# Fitting a minibinder to a stress-response A/B barrel protein

The target is a stress-response A/B barrel domain-containing protein from Bacteroidia, possibly just one domain of it: MIKHIAMFKFKAFDSAEEKEKYHNRLQNAFDGLEEKIPEIKFLQIGFDQLHSDASFDFIVNVDIENMDALPLYANHPEHLKAVSIVKEMVAERKVIDYEF

The starting minibinder has 76 residues: SMSPIEKMKERVKNYSPEFQEYAKKLVDILEMYAEKYKDDPEFAEIFESDEMMDFKFETLREDFKNGRRPYANAFA

This is the structural model for those sequences.
């Protein structure tokens, strides 16, 4: 199994309302994605609640069958639609991929 | 006119043989998904996006320059 974790820090939002609308778009883009992409064995997203100096804003936590399945996840059209939304506000991205 | 994936394939030809081999798996997977979902407008739309395909290409170029594995970058 491969654990893929991506963490994002977002650009500043113009208002709390714009932030909430964006979070809803992200939630909708990832909701049920594991039912659409067979290579996904586990999926969880999260929005940070601590807001410390060290905190990022958004996490994608996914288990993929194996390393050969990772590009099938990465380039699936439903995942690419989610990527297009994340790209709108990303300021910083960190990622880790490891076998377990 | 050329699809965004066909445009990407033509851009790839302008680079070294090493990069062309590096890019092959990505192009093959994108073409497979585009064919699989060609009759589903909701899923097919992303492959008509020049912006998304340009993003995939630029990511692949950066990964190549840094000696990274060519098909592992999911972004999200």
């Amino acid at each position: 199994m491969i654990k893929h974790i991506a963490m994002f820090k977002f650009k500043a939002f113009d208002s709390a309302e714009e932030k909430e609308k964006y979070h809803n778009r992200l939630q909708n883009a990832f909701d049920g994605l594991e039912e659409k992409i067979p290579e996904i064995k586990f999926l969880q997203i999260g929005f940070d609640q601590l807001h410390s100096d060290a905190s990022f804003d958004f996490i994608v936590n996914v288990d993929i069958e194996n390393m050969d399945a990772l590009p099938l996840y990465a380039n699936h059209p439903e995942h690419l639609k989610a990527v297009s939304i994340v790209k709108e506000m990303v300021a910083e991205r960190k990622v880790i991929d490891y076998e377990f | 006119s050329m699809s965004p994936i066909e445009k990407m394939k033509e851009r790839v030809k302008n680079y070294s043989p090493e990069f062309q081999e590096y890019a092959k798996k990505l192009v093959d997977i994108l073409e497979m998904y585009a064919e699989k979902y060609k009759d589903d407008p909701e899923f097919a739309e992303i492959f008509e996006s020049d912006e998304m395909m340009d993003f995939k290409f630029e990511t692949l170029r950066e990964d190549f320059k840094n000696g990274r594995r060519p098909y592992a970058n999911a972004f999200a």

The site centres on the target's largely helical stretch from Pro71 to Lys87, with nearby strands contributing His4, Phe8 and Arg93. The binder meets it with helices 2, 3 and 4 and its C-terminal loop. All structures and binding effects here are computed, not measured, and may be mistaken.

Each candidate makes swaps in the parent, the best binder design so far.

## 1. The terminal loop

What is the predicted binding outcome of Tyr71→Gln + Phe75→Met? A reduction.

Gln71 still touches the target's Pro71. Met75 keeps the target's Phe8, Val83 and Arg93 and gains Val90, but loses Val86 and Lys87. A flexible chain may fill this greasy patch less well than a ring, though either swap could be responsible.

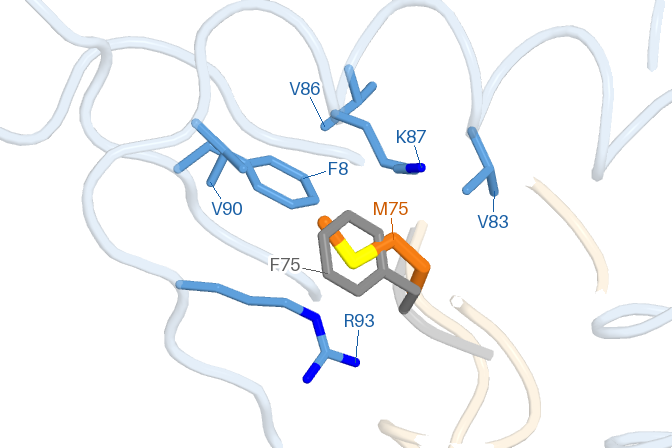
Phe75→Met near Phe8, Val83, Val86, Lys87, Val90 and Arg93, with the old side chain gray, the new one orange and target residues blue. Only one of the repeated predictions is pictured each time, with dashes for its possible hydrogen bonds; the text counts only contacts that most of the models share.

## 2. Helix 2 and the last residue

After Ile29→Met + Ala76→Met, does predicted binding go down? Yes, sharply.

Met29 keeps the same partners, while Met76 reaches further, adding the target's Phe30, His79 and Val86, among others. The binder's Asn73 loses its hydrogen bond to the target's Arg93. The extra bulk may disturb the loop, but the contacts hardly explain so large a drop.

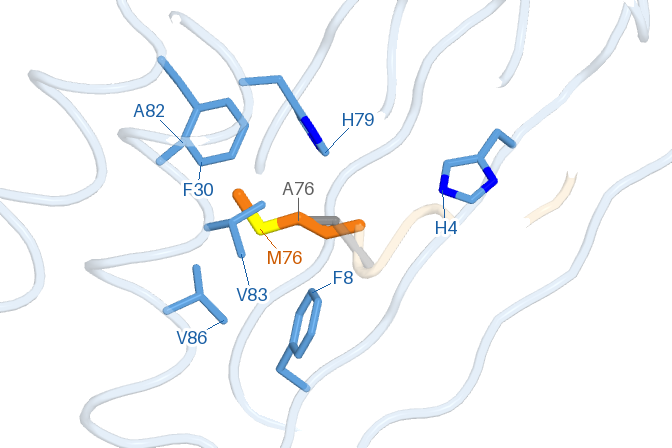
Ala76→Met among the target's His4, Phe8, Phe30, His79 and Val86.

## 3. Position 55 in helix 4

Is Phe55→Leu predicted to give a better, worse or equivalent binder? A worse one.

Phenylalanine lies against the target's Val83 and Lys87, whereas leucine finds no lasting partner. Both are hydrophobic, so the ring's reach probably matters.

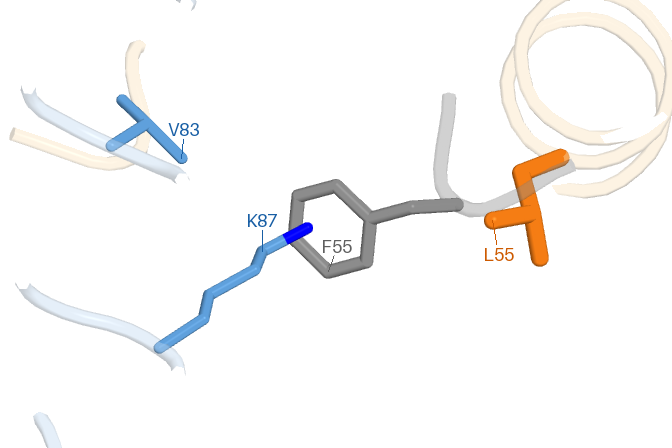
Phe55→Leu beside the target's Val83 and Lys87.

## 4. Neighbouring turns of helix 2

What does Ile29→Val + Tyr33→Arg do to predicted binding? It reduces it.

The shorter Val29 loses the target's Leu72. Arg33 keeps tyrosine's hydrogen bond to the Leu72 backbone and adds a salt bridge to the target's Glu39, but leaves His76 and Pro77. The charge pair apparently cannot repay the combined loss of packing.

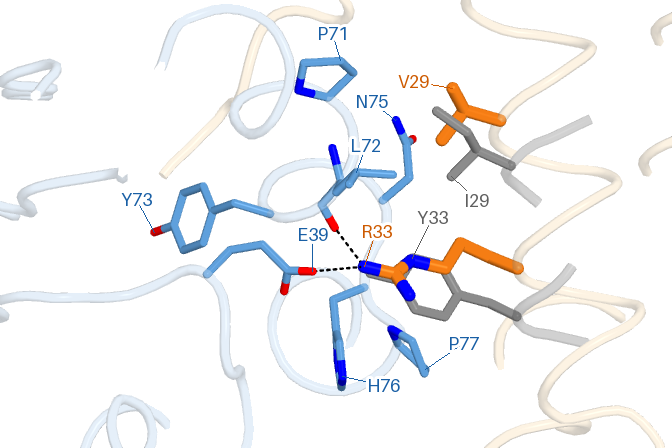
Ile29→Val + Tyr33→Arg near the target's Glu39, Pro71, Leu72, Asn75, His76 and Pro77.

## 5. Position 56 in helix 4

Does Lys56→Leu lower predicted binding? No, it raises it.

Leucine gives up lysine's hydrogen bond to the target's Asn75 but stays against Leu80, a nonpolar surface that plausibly prefers an uncharged neighbour. Elsewhere, the binder's Arg68 gains a salt bridge to the target's Asp97. This candidate becomes the parent.

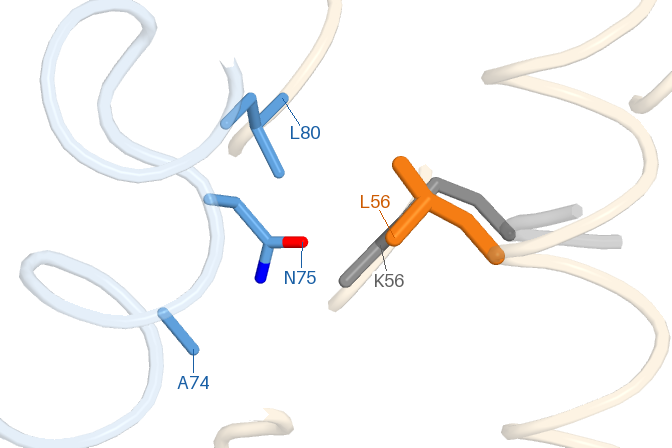
Lys56→Leu near the target's Ala74, Asn75 and Leu80.

## 6. Helices 2 and 3

How should Lys25→Tyr + Phe47→His compare with the parent? It is predicted to be much worse.

Tyr25 still meets the target's Pro71, and His47 its Pro77, but the binder's Arg68 loses its salt bridge. Polar histidine may suit the proline surface poorly, although the contacts do not identify the costly swap.

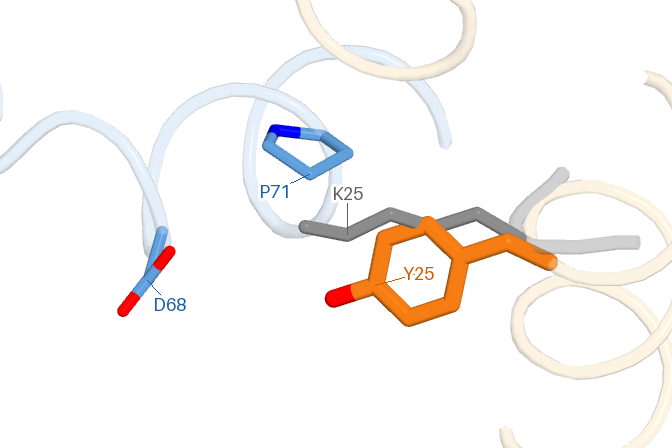
Lys25→Tyr beside the target's Asp68 and Pro71.

## 7. Along helix 2

What outcome is predicted for Leu26→Ile + Tyr37→Arg? Weaker binding.

Position 26 only grazes the target either way. Tyr37 hydrogen-bonds to the target's His76 and covers both it and Pro77, while arginine holds neither. That makes the lost tyrosine the likelier cause.

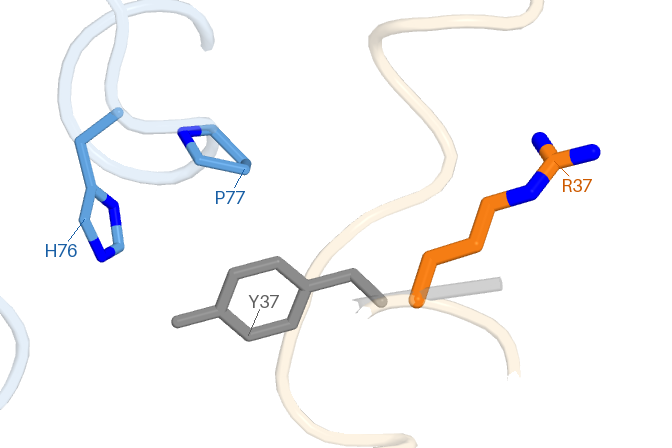
Tyr37→Arg beside the target's His76 and Pro77.

## 8. Position 25 in helix 2

With Lys25→Thr, does predicted binding fall? Yes, it does.

Lysine's long chain rests on the target's Pro71, which threonine fails to hold, and the binder's Arg68 again loses its salt bridge. Reach may help, but the earlier Tyr25 candidate kept that proline contact and still lost.

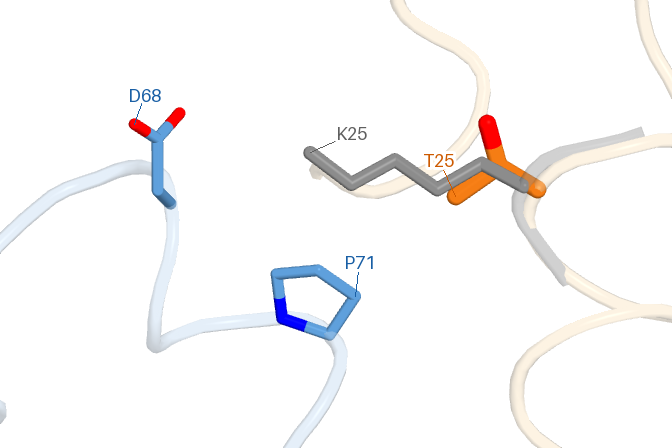
Lys25→Thr near the target's Asp68 and Pro71.

## 9. Position 32 in helix 2

Would Met32→Phe be modelled as better, worse or equivalent? Much worse.

Methionine only brushes the target's Leu72, and phenylalanine makes no stable contact. The binder's Phe43 and Arg68 also lose the target's Lys81 and Asp97, respectively. So small a local change hardly explains the drop; the ring may disturb the binder's own packing.

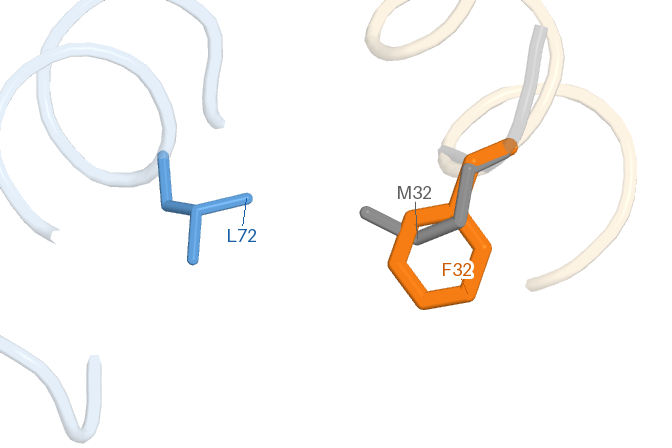
Met32→Phe near the target's Leu72.

## 10. Helix 3 and the terminal loop

What happens to predicted binding with Ile46→Pro + Ala74→Gln? It falls steeply.

Pro46 retains the target's Leu80 and Lys81 and adds Pro77, but proline tends to distort helices, and the binder's nearby Glu42 loses its salt bridge to Lys81. Gln74 loses alanine's backbone hydrogen bond to the target's His4 and its contact with Tyr73. Either swap could be costly.

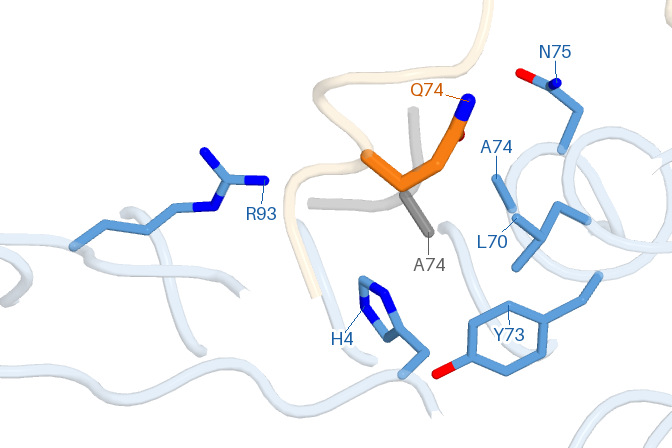
Ala74→Gln near the target's His4, Tyr73, Ala74 and Arg93.

## 11. Helix 2 and position 68

Is binding expected to weaken after Leu30→Tyr + Arg68→Gln? Yes, greatly.

Tyr30 adds a hydrogen bond to the target's Asn75, which leucine merely touched. Neutral Gln68 loses the salt bridge to the target's Asp97, and the binder's Glu51 loses another to Lys87. These losses may outweigh the new bond.

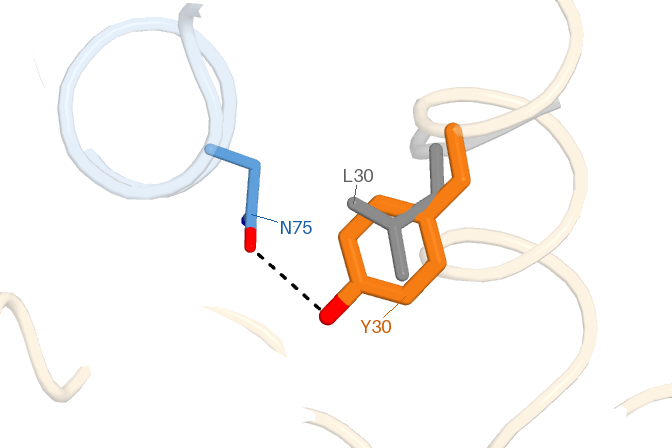
Leu30→Tyr beside the target's Asn75.

## 12. Position 68 in the terminal loop

Does the prediction make Arg68→Lys better, worse or equivalent? Worse.

Lysine keeps the positive charge, yet loses the target's Asp97 and only skims Val95. Arginine's longer reach and broad charged tip probably serve this parent better.

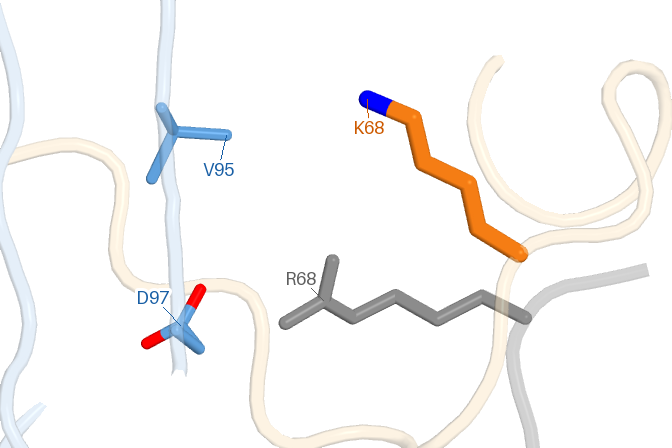
Arg68→Lys near the target's Val95 and Asp97.

## 13. Positions 29 and 71

What is the modelled effect of Ile29→Gly + Tyr71→Thr on binding? A reduction.

Gly29 abandons the target's Pro71 and Leu72, and Thr71 also leaves Pro71. Glycine removes hydrophobic cover and can loosen a helix, making it a plausible cause, though it is not tested alone.

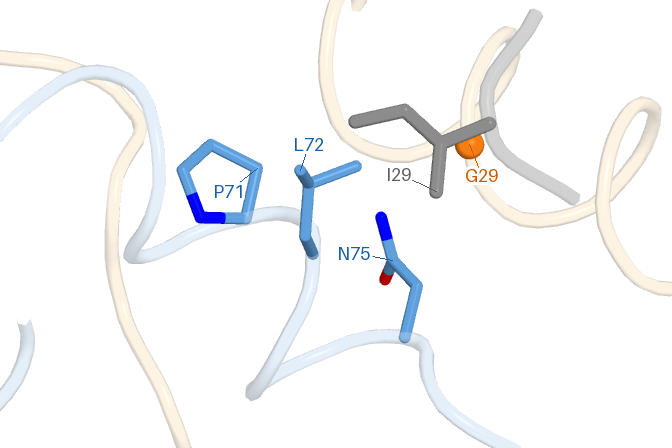
Ile29→Gly near the target's Pro71, Leu72 and Asn75.

## 14. Two positions in helix 3

Does predicted binding drop with Phe43→Asn + Phe47→Leu? No, it improves.

Asn43 stays against the target's Pro77 and Glu78 and adds hydrogen bonds to Glu78 and Lys81. Leu47 keeps a nonpolar contact with Pro77. An amide plausibly suits those charged neighbours better than a ring, though the credit belongs to the pair. Both swaps carry forward.

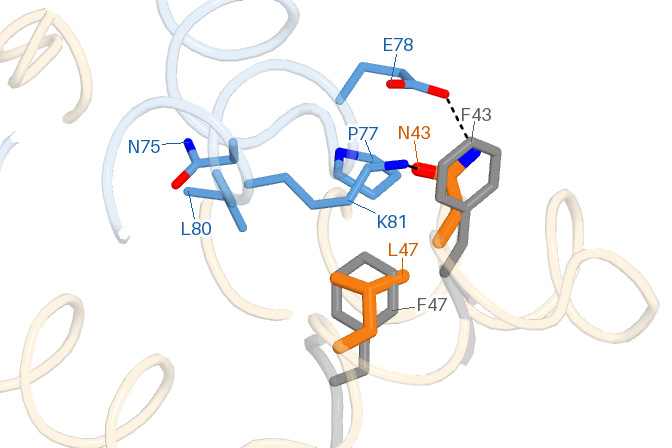
Phe43→Asn + Phe47→Leu near the target's Pro77, Glu78, Leu80 and Lys81.

## 15. Helices 2 and 4

Is Leu26→Asp + Leu56→Phe expected to bind better, worse or equivalently? About equivalently.

Asp26 replaces leucine's packing on the target's Asn75 with a hydrogen bond, while Phe56 trades the target's Leu80 for Asn75. The swaps may offset each other or both be neutral. The parent stays.

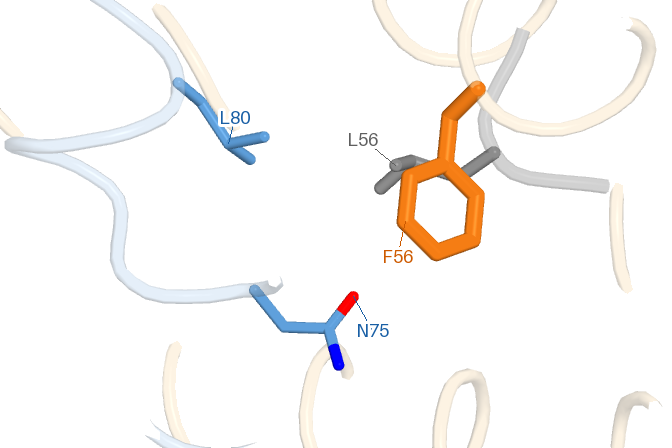
Leu56→Phe near the target's Asn75 and Leu80.

## 16. Helix 4 and the terminal loop

What binding outcome is computed for Thr59→Gln + Tyr71→Ser? An improvement.

Position 59 has no lasting target contact before or after, and Ser71 only brushes the target's Pro71, where tyrosine rested. Elsewhere, the binder's Lys25, Phe55 and Ala72 gain the target's Pro71, Val83 and Leu70, respectively. The binder may settle more snugly, but neither swap's own contacts explain the gain. Both are kept.

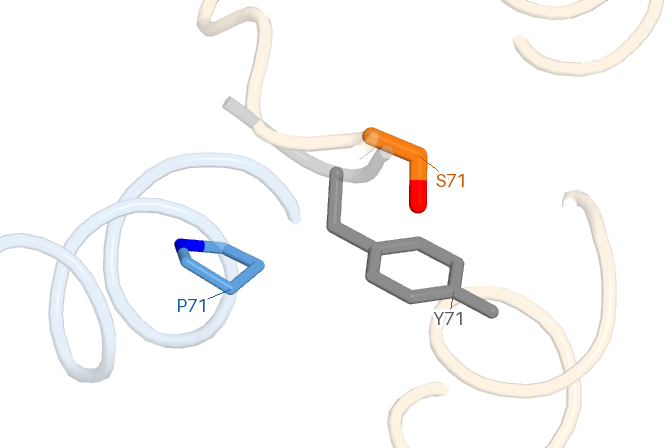
Tyr71→Ser beside the target's Pro71.

## What the target wants

The best design is candidate 16, carrying Phe43→Asn + Phe47→Leu + Lys56→Leu + Thr59→Gln + Tyr71→Ser. It is predicted to bind far better than the start, with a confidently modelled interface: SMSPIEKMKERVKNYSPEFQEYAKKLVDILEMYAEKYKDDPENAEILESDEMMDFLFEQLREDFKNGRRPSANAFA

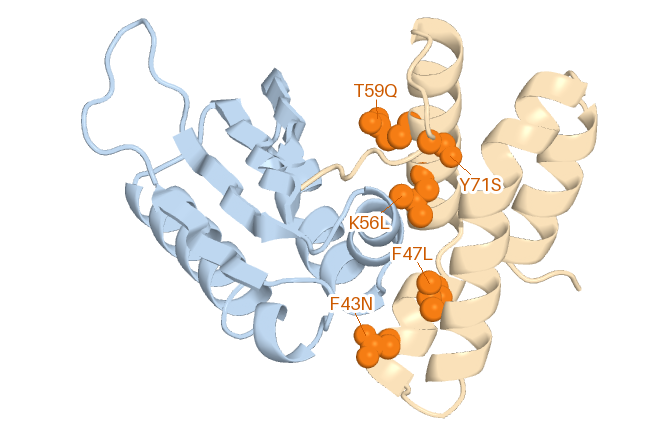
The final complex, with the target pale blue, the binder pale orange and side chains that differ from the start as orange spheres.

The predictions favor nonpolar cover along the target's helical stretch: binder Ile29 over Pro71 and Leu72, Ile46 and Leu47 over Pro77, and Met52 and Leu56 over Leu80. They favor rings at binder Tyr33 and Tyr37, which combine packing with hydrogen bonds, and at Phe55 and Phe75, which reach the target's Val83. Small alanines at binder positions 74 and 76 accompany backbone bonds to the target's His4, Tyr73 and Arg93.

Polar groups appear to suit the target's charged residues, with binder Asn43 at Glu78 and Lys81, Glu42 at Lys81, and Glu51 at Lys87. Binder Lys25 and Arg68 are worth keeping, although the Arg68 salt bridge is not evident in the final model.

The predictions disfavor phenylalanine at binder position 32, leucine at 55, threonine at 25 and lysine at 68. Paired swaps argue more tentatively against replacing Tyr33 or Tyr37 with arginine, enlarging the terminal alanines, or putting proline or glycine in the contacting helices.